# Reviewing a minibinder against acyl carrier protein

This site on the acyl carrier protein of *Oleidesulfovibrio alaskensis* posed a mixed chemical problem: a small hydrophobic patch lay among many acidic side chains. A binder had to cover that patch while accommodating carboxylates that are costly to remove from water.

Target sequence: MSVEEKVKKIIMDQLGVSAEEVKPEASFVEDLGADSLDLTELIMAMEEEFGTEIDDDDAQKILKVKDAIDYIAGKQ

Starting minibinder, 79 residues: PPLGSPAGRRRLERALDDIVARNSQELLQLARRVKAGDPDARRGLDALVRTLDAAYAIMPSPKLVRLRERVLEMKDRLQ

The two are predicted to dock like this:
């Protein structure tokens, strides 16, 4: 699976949302209903899947689906 | 402002959100330490449970219950 496909699957699994809801411009909080714990778990799942650490400064910039995809793609 | 007023309720909700956000961040840091094999992470998880229990006593909320459950799950993985 591509980086994009893997990140979208993590988001779908962690937030309980459909593939159609996981659009690049969808906000985790405002559109997908994520709370702080959801975001923490999302970060932990991405770190485990991609073998990286997402520091606090970078995590604060990951607000939309596209942000997560772009971040991981830049690390690969 | 009084706790029953709209302003008081908004203040309480912001306090709850702050507590959840800060302690979710602490859980993330502790999870990284557990993965790294840090033996002191258990004390951090115990302290986090106590913090969440104190917060719940003041402001009962399902968000605190969910966070506490995740902390306990992390502690169980250390066994």
């Amino acid at each position: 699976m591509s980086v994009e496909e893997k990140v979208k699957k993590i988001i779908m699994d962690q937030l309980g949302v459909s593939a159609e809801e996981v659009k690049p411009e969808a906000s985790f909080v405002e559109d997908l209903g994520a709370d702080s714990l959801d975001l923490t778990e999302l970060i932990m799942a991405m770190e485990e899947e991609f073998g990286t650490e997402i520091d606090d400064d970078d995590a604060q910039k990951i607000l939309k689906v596209k942000d997560a995809i772009d971040y991981i793609a830049g690390k690969q | 402002p009084p706790l029953g007023s709209p302003a008081g309720r908004r203040r309480l909700e912001r306090a709850l959100d702050d507590i959840v956000a800060r302690n979710s961040q602490e859980l993330l840091q502790l999870a990284r330490r557990v993965k790294a094999g840090d033996p002191d992470a258990r004390r951090g998880l115990d302290a986090l449970v106590r913090t969440l229990d104190a917060a719940y006593a003041i402001m009962p909320s399902p968000k605190l219950v969910r966070l506490r459950e995740r902390v306990l799950e992390m502690k169980d993985r250390l066994q």

All structures and outcomes here came from structure prediction rather than measurement, and real binding may differ.

In the starting design, binder helix 1 set Leu28 against target Ile43 and Met44, hydrogen-bonded to target Asp56 through Gln25 and Gln29, and paired Arg32 with target Glu47 and Glu53. From binder helix 3, Arg66, Leu67 and Arg70 gathered around target Leu37, with both arginines forming salt bridges. Each variant was compared with the baseline, the best design up to that point.

## 1. Ala21→Leu

Ala21→Leu in binder helix 1 lowered predicted affinity. The alanine had just grazed target Ser36, and with leucine the binder could not be placed reliably. There may have been too little room for the larger side chain.

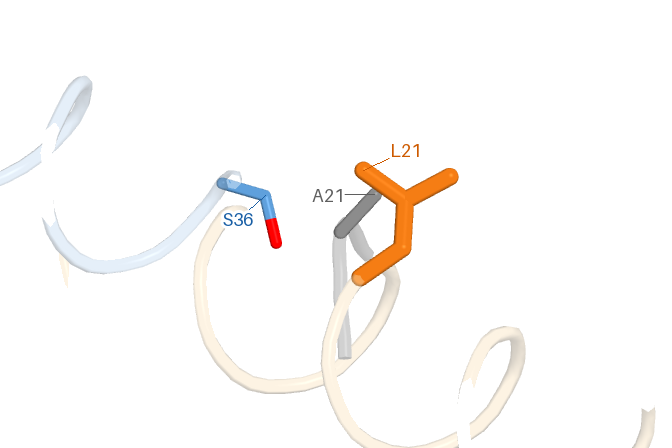
Binder Ala21→Leu beside target Ser36, with the old side chain in gray, the new one in orange and target residues in blue. Only one of the repeated predictions is pictured each time, with dashes for its possible hydrogen bonds; only those that persist from model to model count as bonds in the text.

## 2. Ser24→Thr

With Ser24→Thr in helix 1, the binder was predicted to bind far worse. The serine had lightly touched target Ser36, Leu37 and Thr40, whereas the variant had no dependable binding mode. Threonine keeps the hydroxyl and adds only a methyl branch, suggesting a tight space.

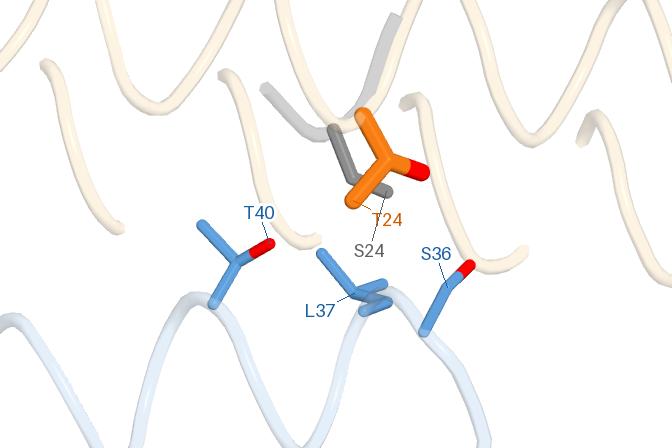
Binder Ser24→Thr with target Ser36, Leu37 and Thr40.

## 3. Val20→Ile

Val20→Ile in binder helix 1 left predicted affinity about the same. Valine had made no consistent contact; isoleucine brushed target Ser36 and Leu37, while binder Ser24 settled against target Thr40. The extra reach apparently added little, and valine stayed.

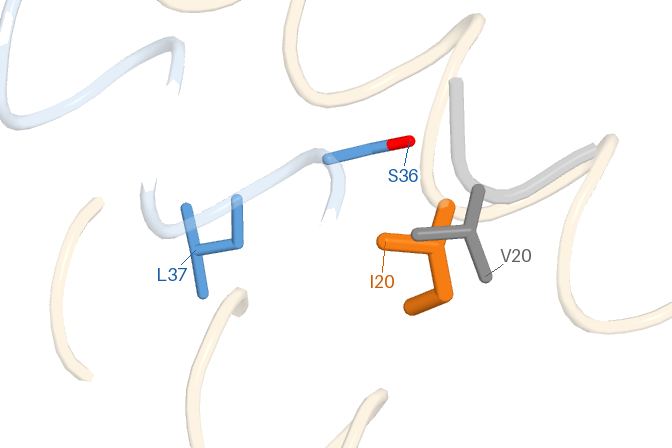
Binder Val20→Ile with target Ser36 and Leu37.

## 4. Arg66→Met

The modelled interface deteriorated sharply with Arg66→Met in binder helix 3. Arginine had formed salt bridges with target Asp35 and Asp38 while resting against Leu37. Methionine, flexible but uncharged, gave no convincing complex, suggesting that those charge pairs helped anchor the binder.

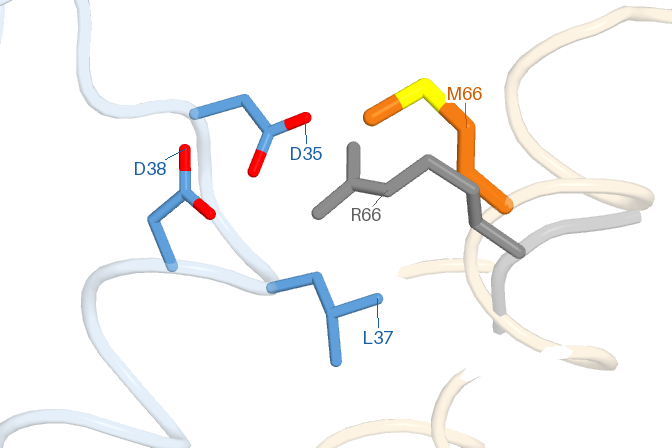
Binder Arg66→Met with target Asp35, Leu37 and Asp38.

## 5. Lys35→His

Predicted affinity hardly moved with Lys35→His in binder helix 1. Lysine's faint contact with target Glu47 gave way to histidine lying against Glu48, and binder Leu27 met target Met44. These contacts brought no clear advantage, so the baseline stood.

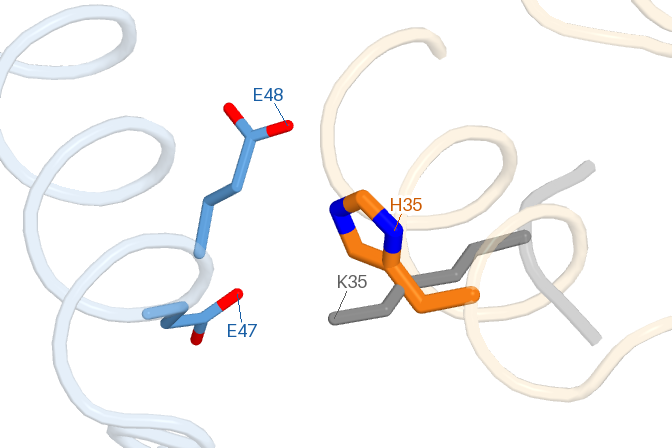
Binder Lys35→His with target Glu47 and Glu48.

## 6. Gln25→Phe

The helix 1 variant Gln25→Phe was predicted to bind about as well as the baseline and was not kept. The binder lost a hydrogen bond to target Asp56, and the ring only skimmed target Thr40. That bond therefore appeared dispensable.

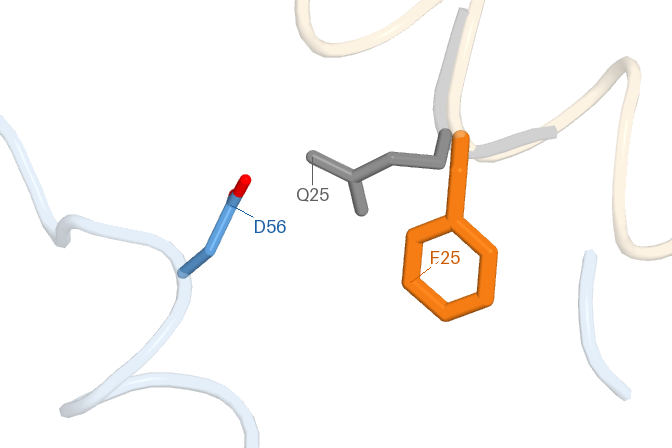
Binder Gln25→Phe with target Asp56.

## 7. Ala31→Leu

Ala31→Leu in binder helix 1 was expected to reduce affinity. Alanine had sat at the edge of target Met44, and leucine left the binder's placement uncertain. Although leucine suits methionine chemically, its bulk may have kept the helix from seating.

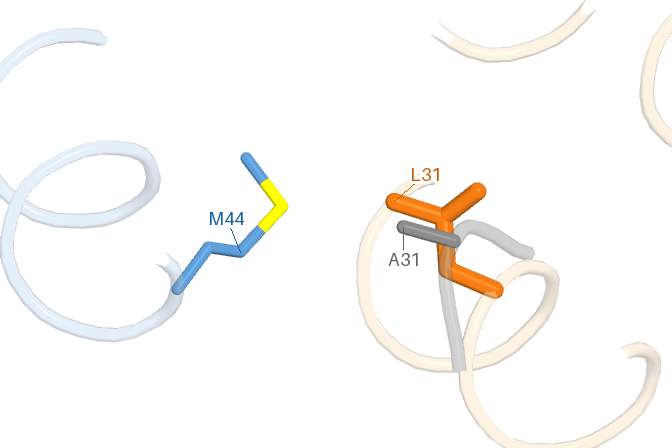
Binder Ala31→Leu with target Met44.

## 8. Arg70→Glu

Predicted affinity was lower after Arg70→Glu in binder helix 3. Arginine had lain against target Leu37 and Glu41, forming a salt bridge with the latter. No reliable arrangement emerged with glutamate, plausibly because the reversed charge repelled the acidic surface.

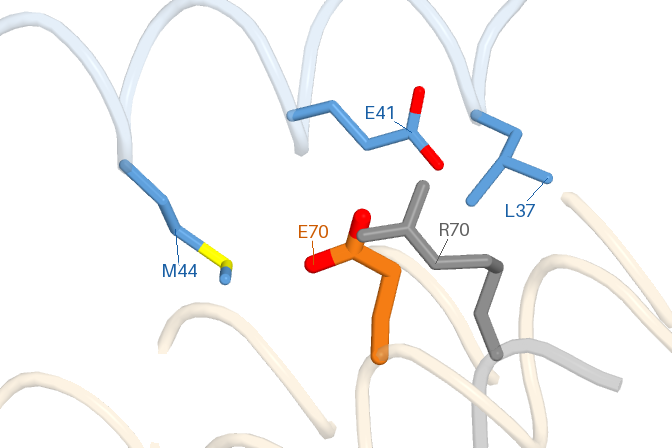
Binder Arg70→Glu with target Leu37, Glu41 and Met44.

## 9. Ser24→Ala

Ser24→Ala made little difference to predicted affinity and was not adopted. In place of serine's light contacts, alanine rested on target Thr40, while binder Leu27 reached target Met44. Together with the threonine result, this suggested that small size mattered more here than the hydroxyl.

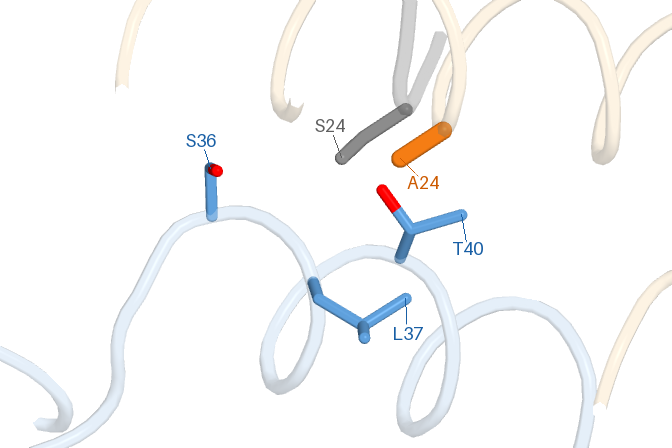
Binder Ser24→Ala with target Ser36, Leu37 and Thr40.

## 10. Leu27→Phe

The modelled interface improved with Leu27→Phe in binder helix 1. Leucine had lacked a stable contact in the baseline, whereas phenylalanine lay against target Met44. Aromatic rings pair well with methionine's polarizable sulfur, and the larger side chain probably covered the hydrophobic patch more fully. This variant became the baseline.

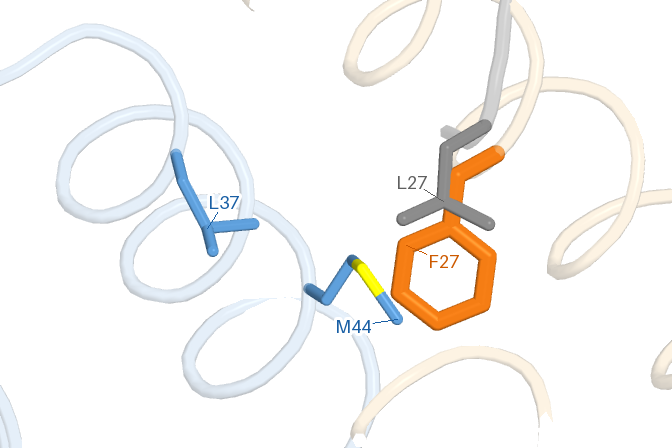
Binder Leu27→Phe with target Leu37 and Met44.

## 11. Gln25→Arg

On the Phe27 baseline, Gln25→Arg left predicted affinity essentially unchanged. Glutamine's hydrogen bond to target Asp56 was replaced by a glancing contact with Thr40. The added positive charge found no salt bridge despite the acidic surroundings, and the binder kept glutamine.

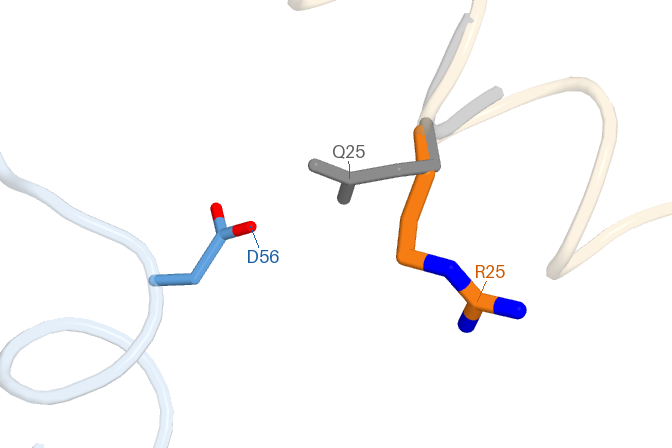
Binder Gln25→Arg with target Asp56.

## 12. Arg32→His

Arg32→His in binder helix 1 was expected to enhance affinity and was carried forward. In the baseline, arginine had formed salt bridges with target Glu47, Glu53 and Asp56, leaned on Glu53 and hydrogen-bonded to the Ile54 backbone. Histidine kept the Glu53 packing and hydrogen-bonded to Glu47, while binder Gln25 lost its bond to target Asp56.

This sparser network did not explain the gain. One possibility was that a shorter, largely neutral side chain cost less to immobilize and desolvate.

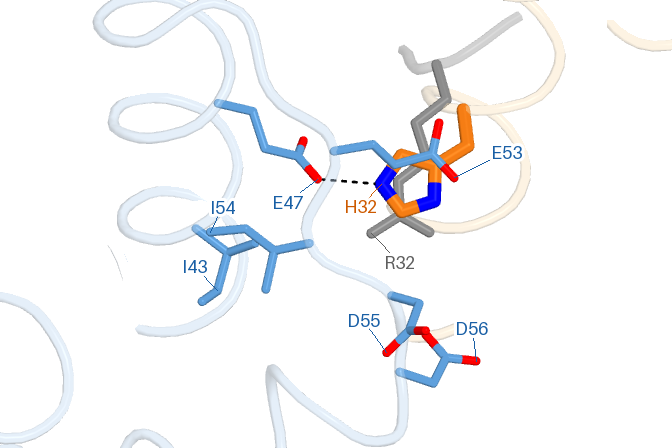
Binder Arg32→His with target Glu47, Glu53, Ile54, Asp56 and their neighbours.

## 13. Ser24→Gln

Predicted affinity fell steeply with Ser24→Gln. In this baseline the binder's serine nestled against target Ser36; with glutamine, no trustworthy complex was obtained. Both residues are polar and neutral, so the extra length was the likely problem.

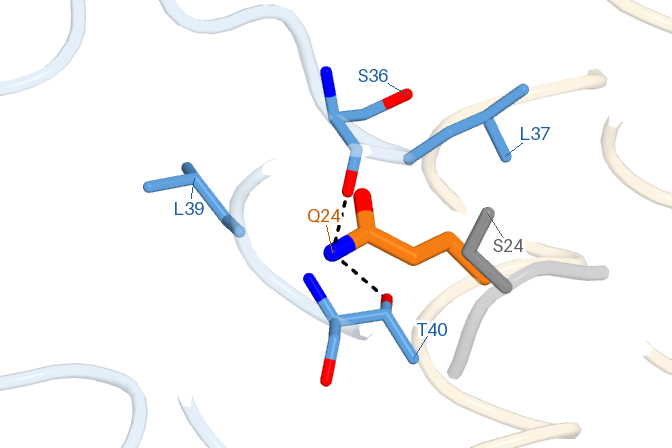
Binder Ser24→Gln with target Ser36, Leu37, Leu39 and Thr40.

## 14. Arg66→Tyr

The Arg66→Tyr variant was predicted to bind much worse. Tyrosine lay against target Leu37 and Glu41, but the salt bridges arginine had made in this baseline, to target Asp35, Asp38 and Glu41, disappeared. Binder Lys63 paired with target Asp35 and binder Ser24 met target Thr40, without making up the loss. As with methionine, the missing charge seemed decisive.

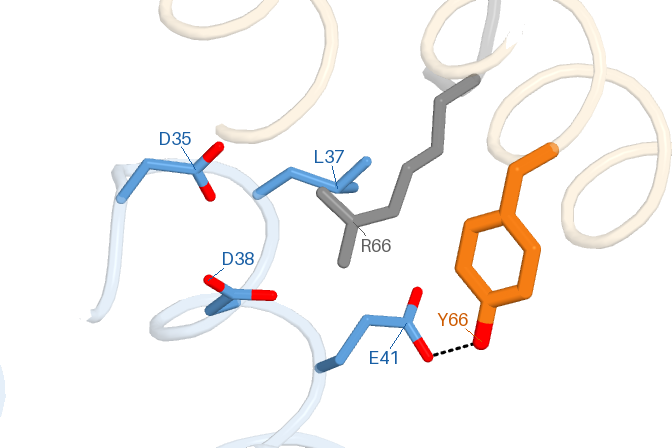
Binder Arg66→Tyr with target Asp35, Leu37, Asp38 and Glu41.

## 15. Val20→Tyr

Predicted affinity was higher with Val20→Tyr, which joined Phe27 and His32 in the baseline. Valine had only brushed target Ser36 and Leu37; tyrosine packed against both and against Asp35, to which it also hydrogen-bonded. The backbone of binder Ser24 gained a hydrogen bond to target Thr40, and binder Phe27 reached target Leu37. Unlike isoleucine earlier, tyrosine apparently had both the reach and the polar tip to suit this acidic edge.

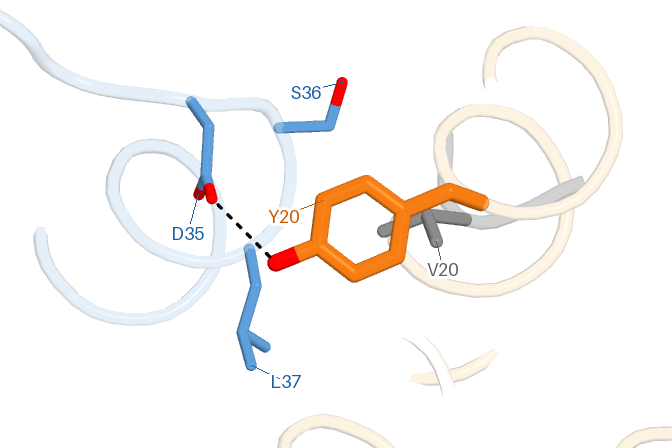
Binder Val20→Tyr with target Asp35, Ser36 and Leu37.

## 16. Ser24→Lys

With Ser24→Lys, the modelled interface deteriorated severely. Serine's contacts with target Ser36 and Thr40 were lost as the binder adopted a different pose, with lysine against target Met44 and salt-bridged to Glu48. Lysine probably could not fit the original space, and its new charge pair did not compensate for the displacement.

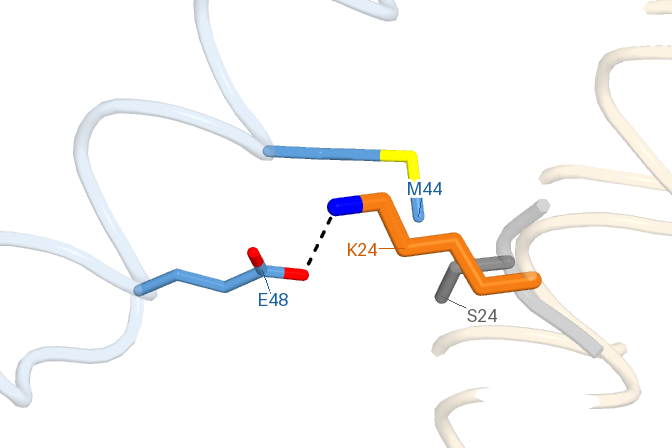
Binder Ser24→Lys with target Met44 and Glu48, the old binder superimposed on the new pose.

## 17. Phe27→Met

Phe27→Met reduced predicted affinity. The ring had spanned target Leu37 and Met44, whereas methionine made only marginal contact with these and Thr40. Binder His32 gained packing against target Glu47 and a hydrogen bond to Glu53, but these did not offset the loss. A broad, rigid ring seemed to suit the patch better than either aliphatic side chain.

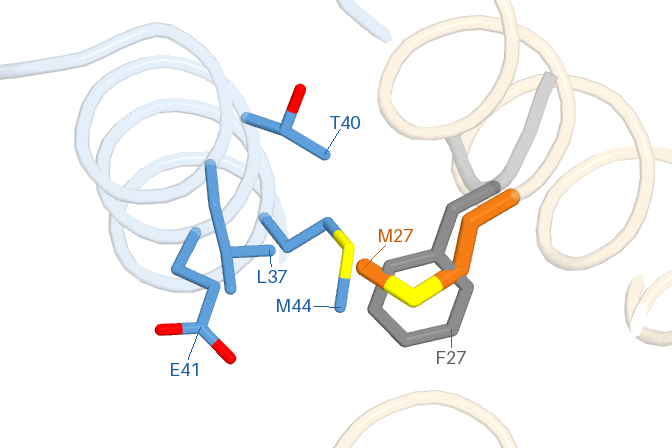
Binder Phe27→Met with target Leu37, Thr40, Glu41 and Met44.

## 18. Gln25→Arg

Repeated on the baseline that now included Tyr20 and His32, Gln25→Arg again left predicted affinity about level. The binder's glutamine by then only grazed target Thr40, and arginine added just a faint contact with target Asp56. The mutation was not kept.

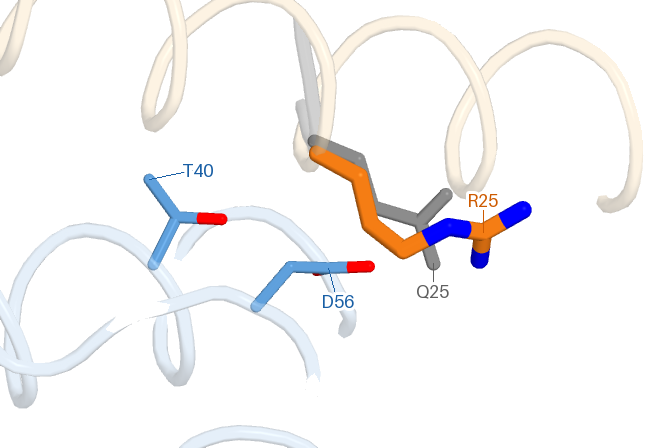
Binder Gln25→Arg with target Thr40 and Asp56.

## The final design and what the target favored

The best design combined Val20→Tyr, Leu27→Phe and Arg32→His. It was predicted to bind far better than the starting design, with a confidently modelled interface.

Final sequence: PPLGSPAGRRRLERALDDIYARNSQEFLQLAHRVKAGDPDARRGLDALVRTLDAAYAIMPSPKLVRLRERVLEMKDRLQ

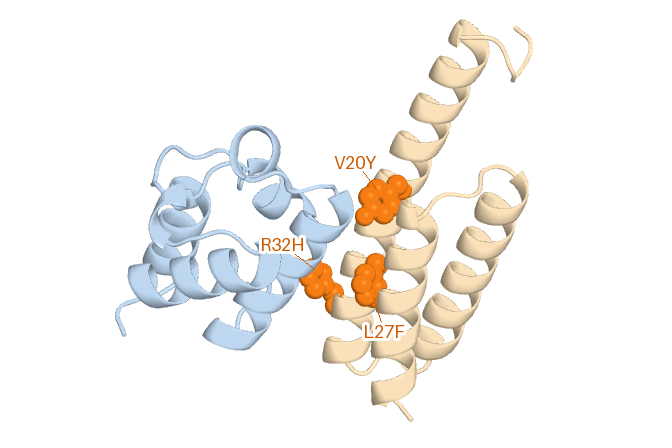
The whole final complex, with the target in pale blue, the binder in pale orange and side chains that differ from the start as orange spheres.

The predictions favored aromatic and hydrophobic coverage from binder helix 1: Phe27 across target Leu37 and Met44, Leu28 against target Ile43 and Met44, and Tyr20 bonded to target Asp35. Farther along, binder position 32 did better with histidine than arginine beside target Glu47 and Glu53. Binder Gln29 bonded to target Asp56 and binder Lys35 paired with target Glu47.

On binder helix 3, the predictions favored positive charge, with Arg66 facing target Asp35 and Asp38 and Arg70 facing target Glu41, while Leu67 covered target Leu37. Binder Leu28, Gln29 and Leu67 were never mutated, so their roles rested on contacts alone.

Small side chains were preferred at binder positions 21 and 31, where alanine beat leucine, and especially at 24, where only serine and alanine were tolerated among those tried. The mutations at binder positions 25 and 35 mattered little. The predictions argued against crowding the small positions, giving up the ring at 27, or removing or reversing the charges of the helix 3 arginines.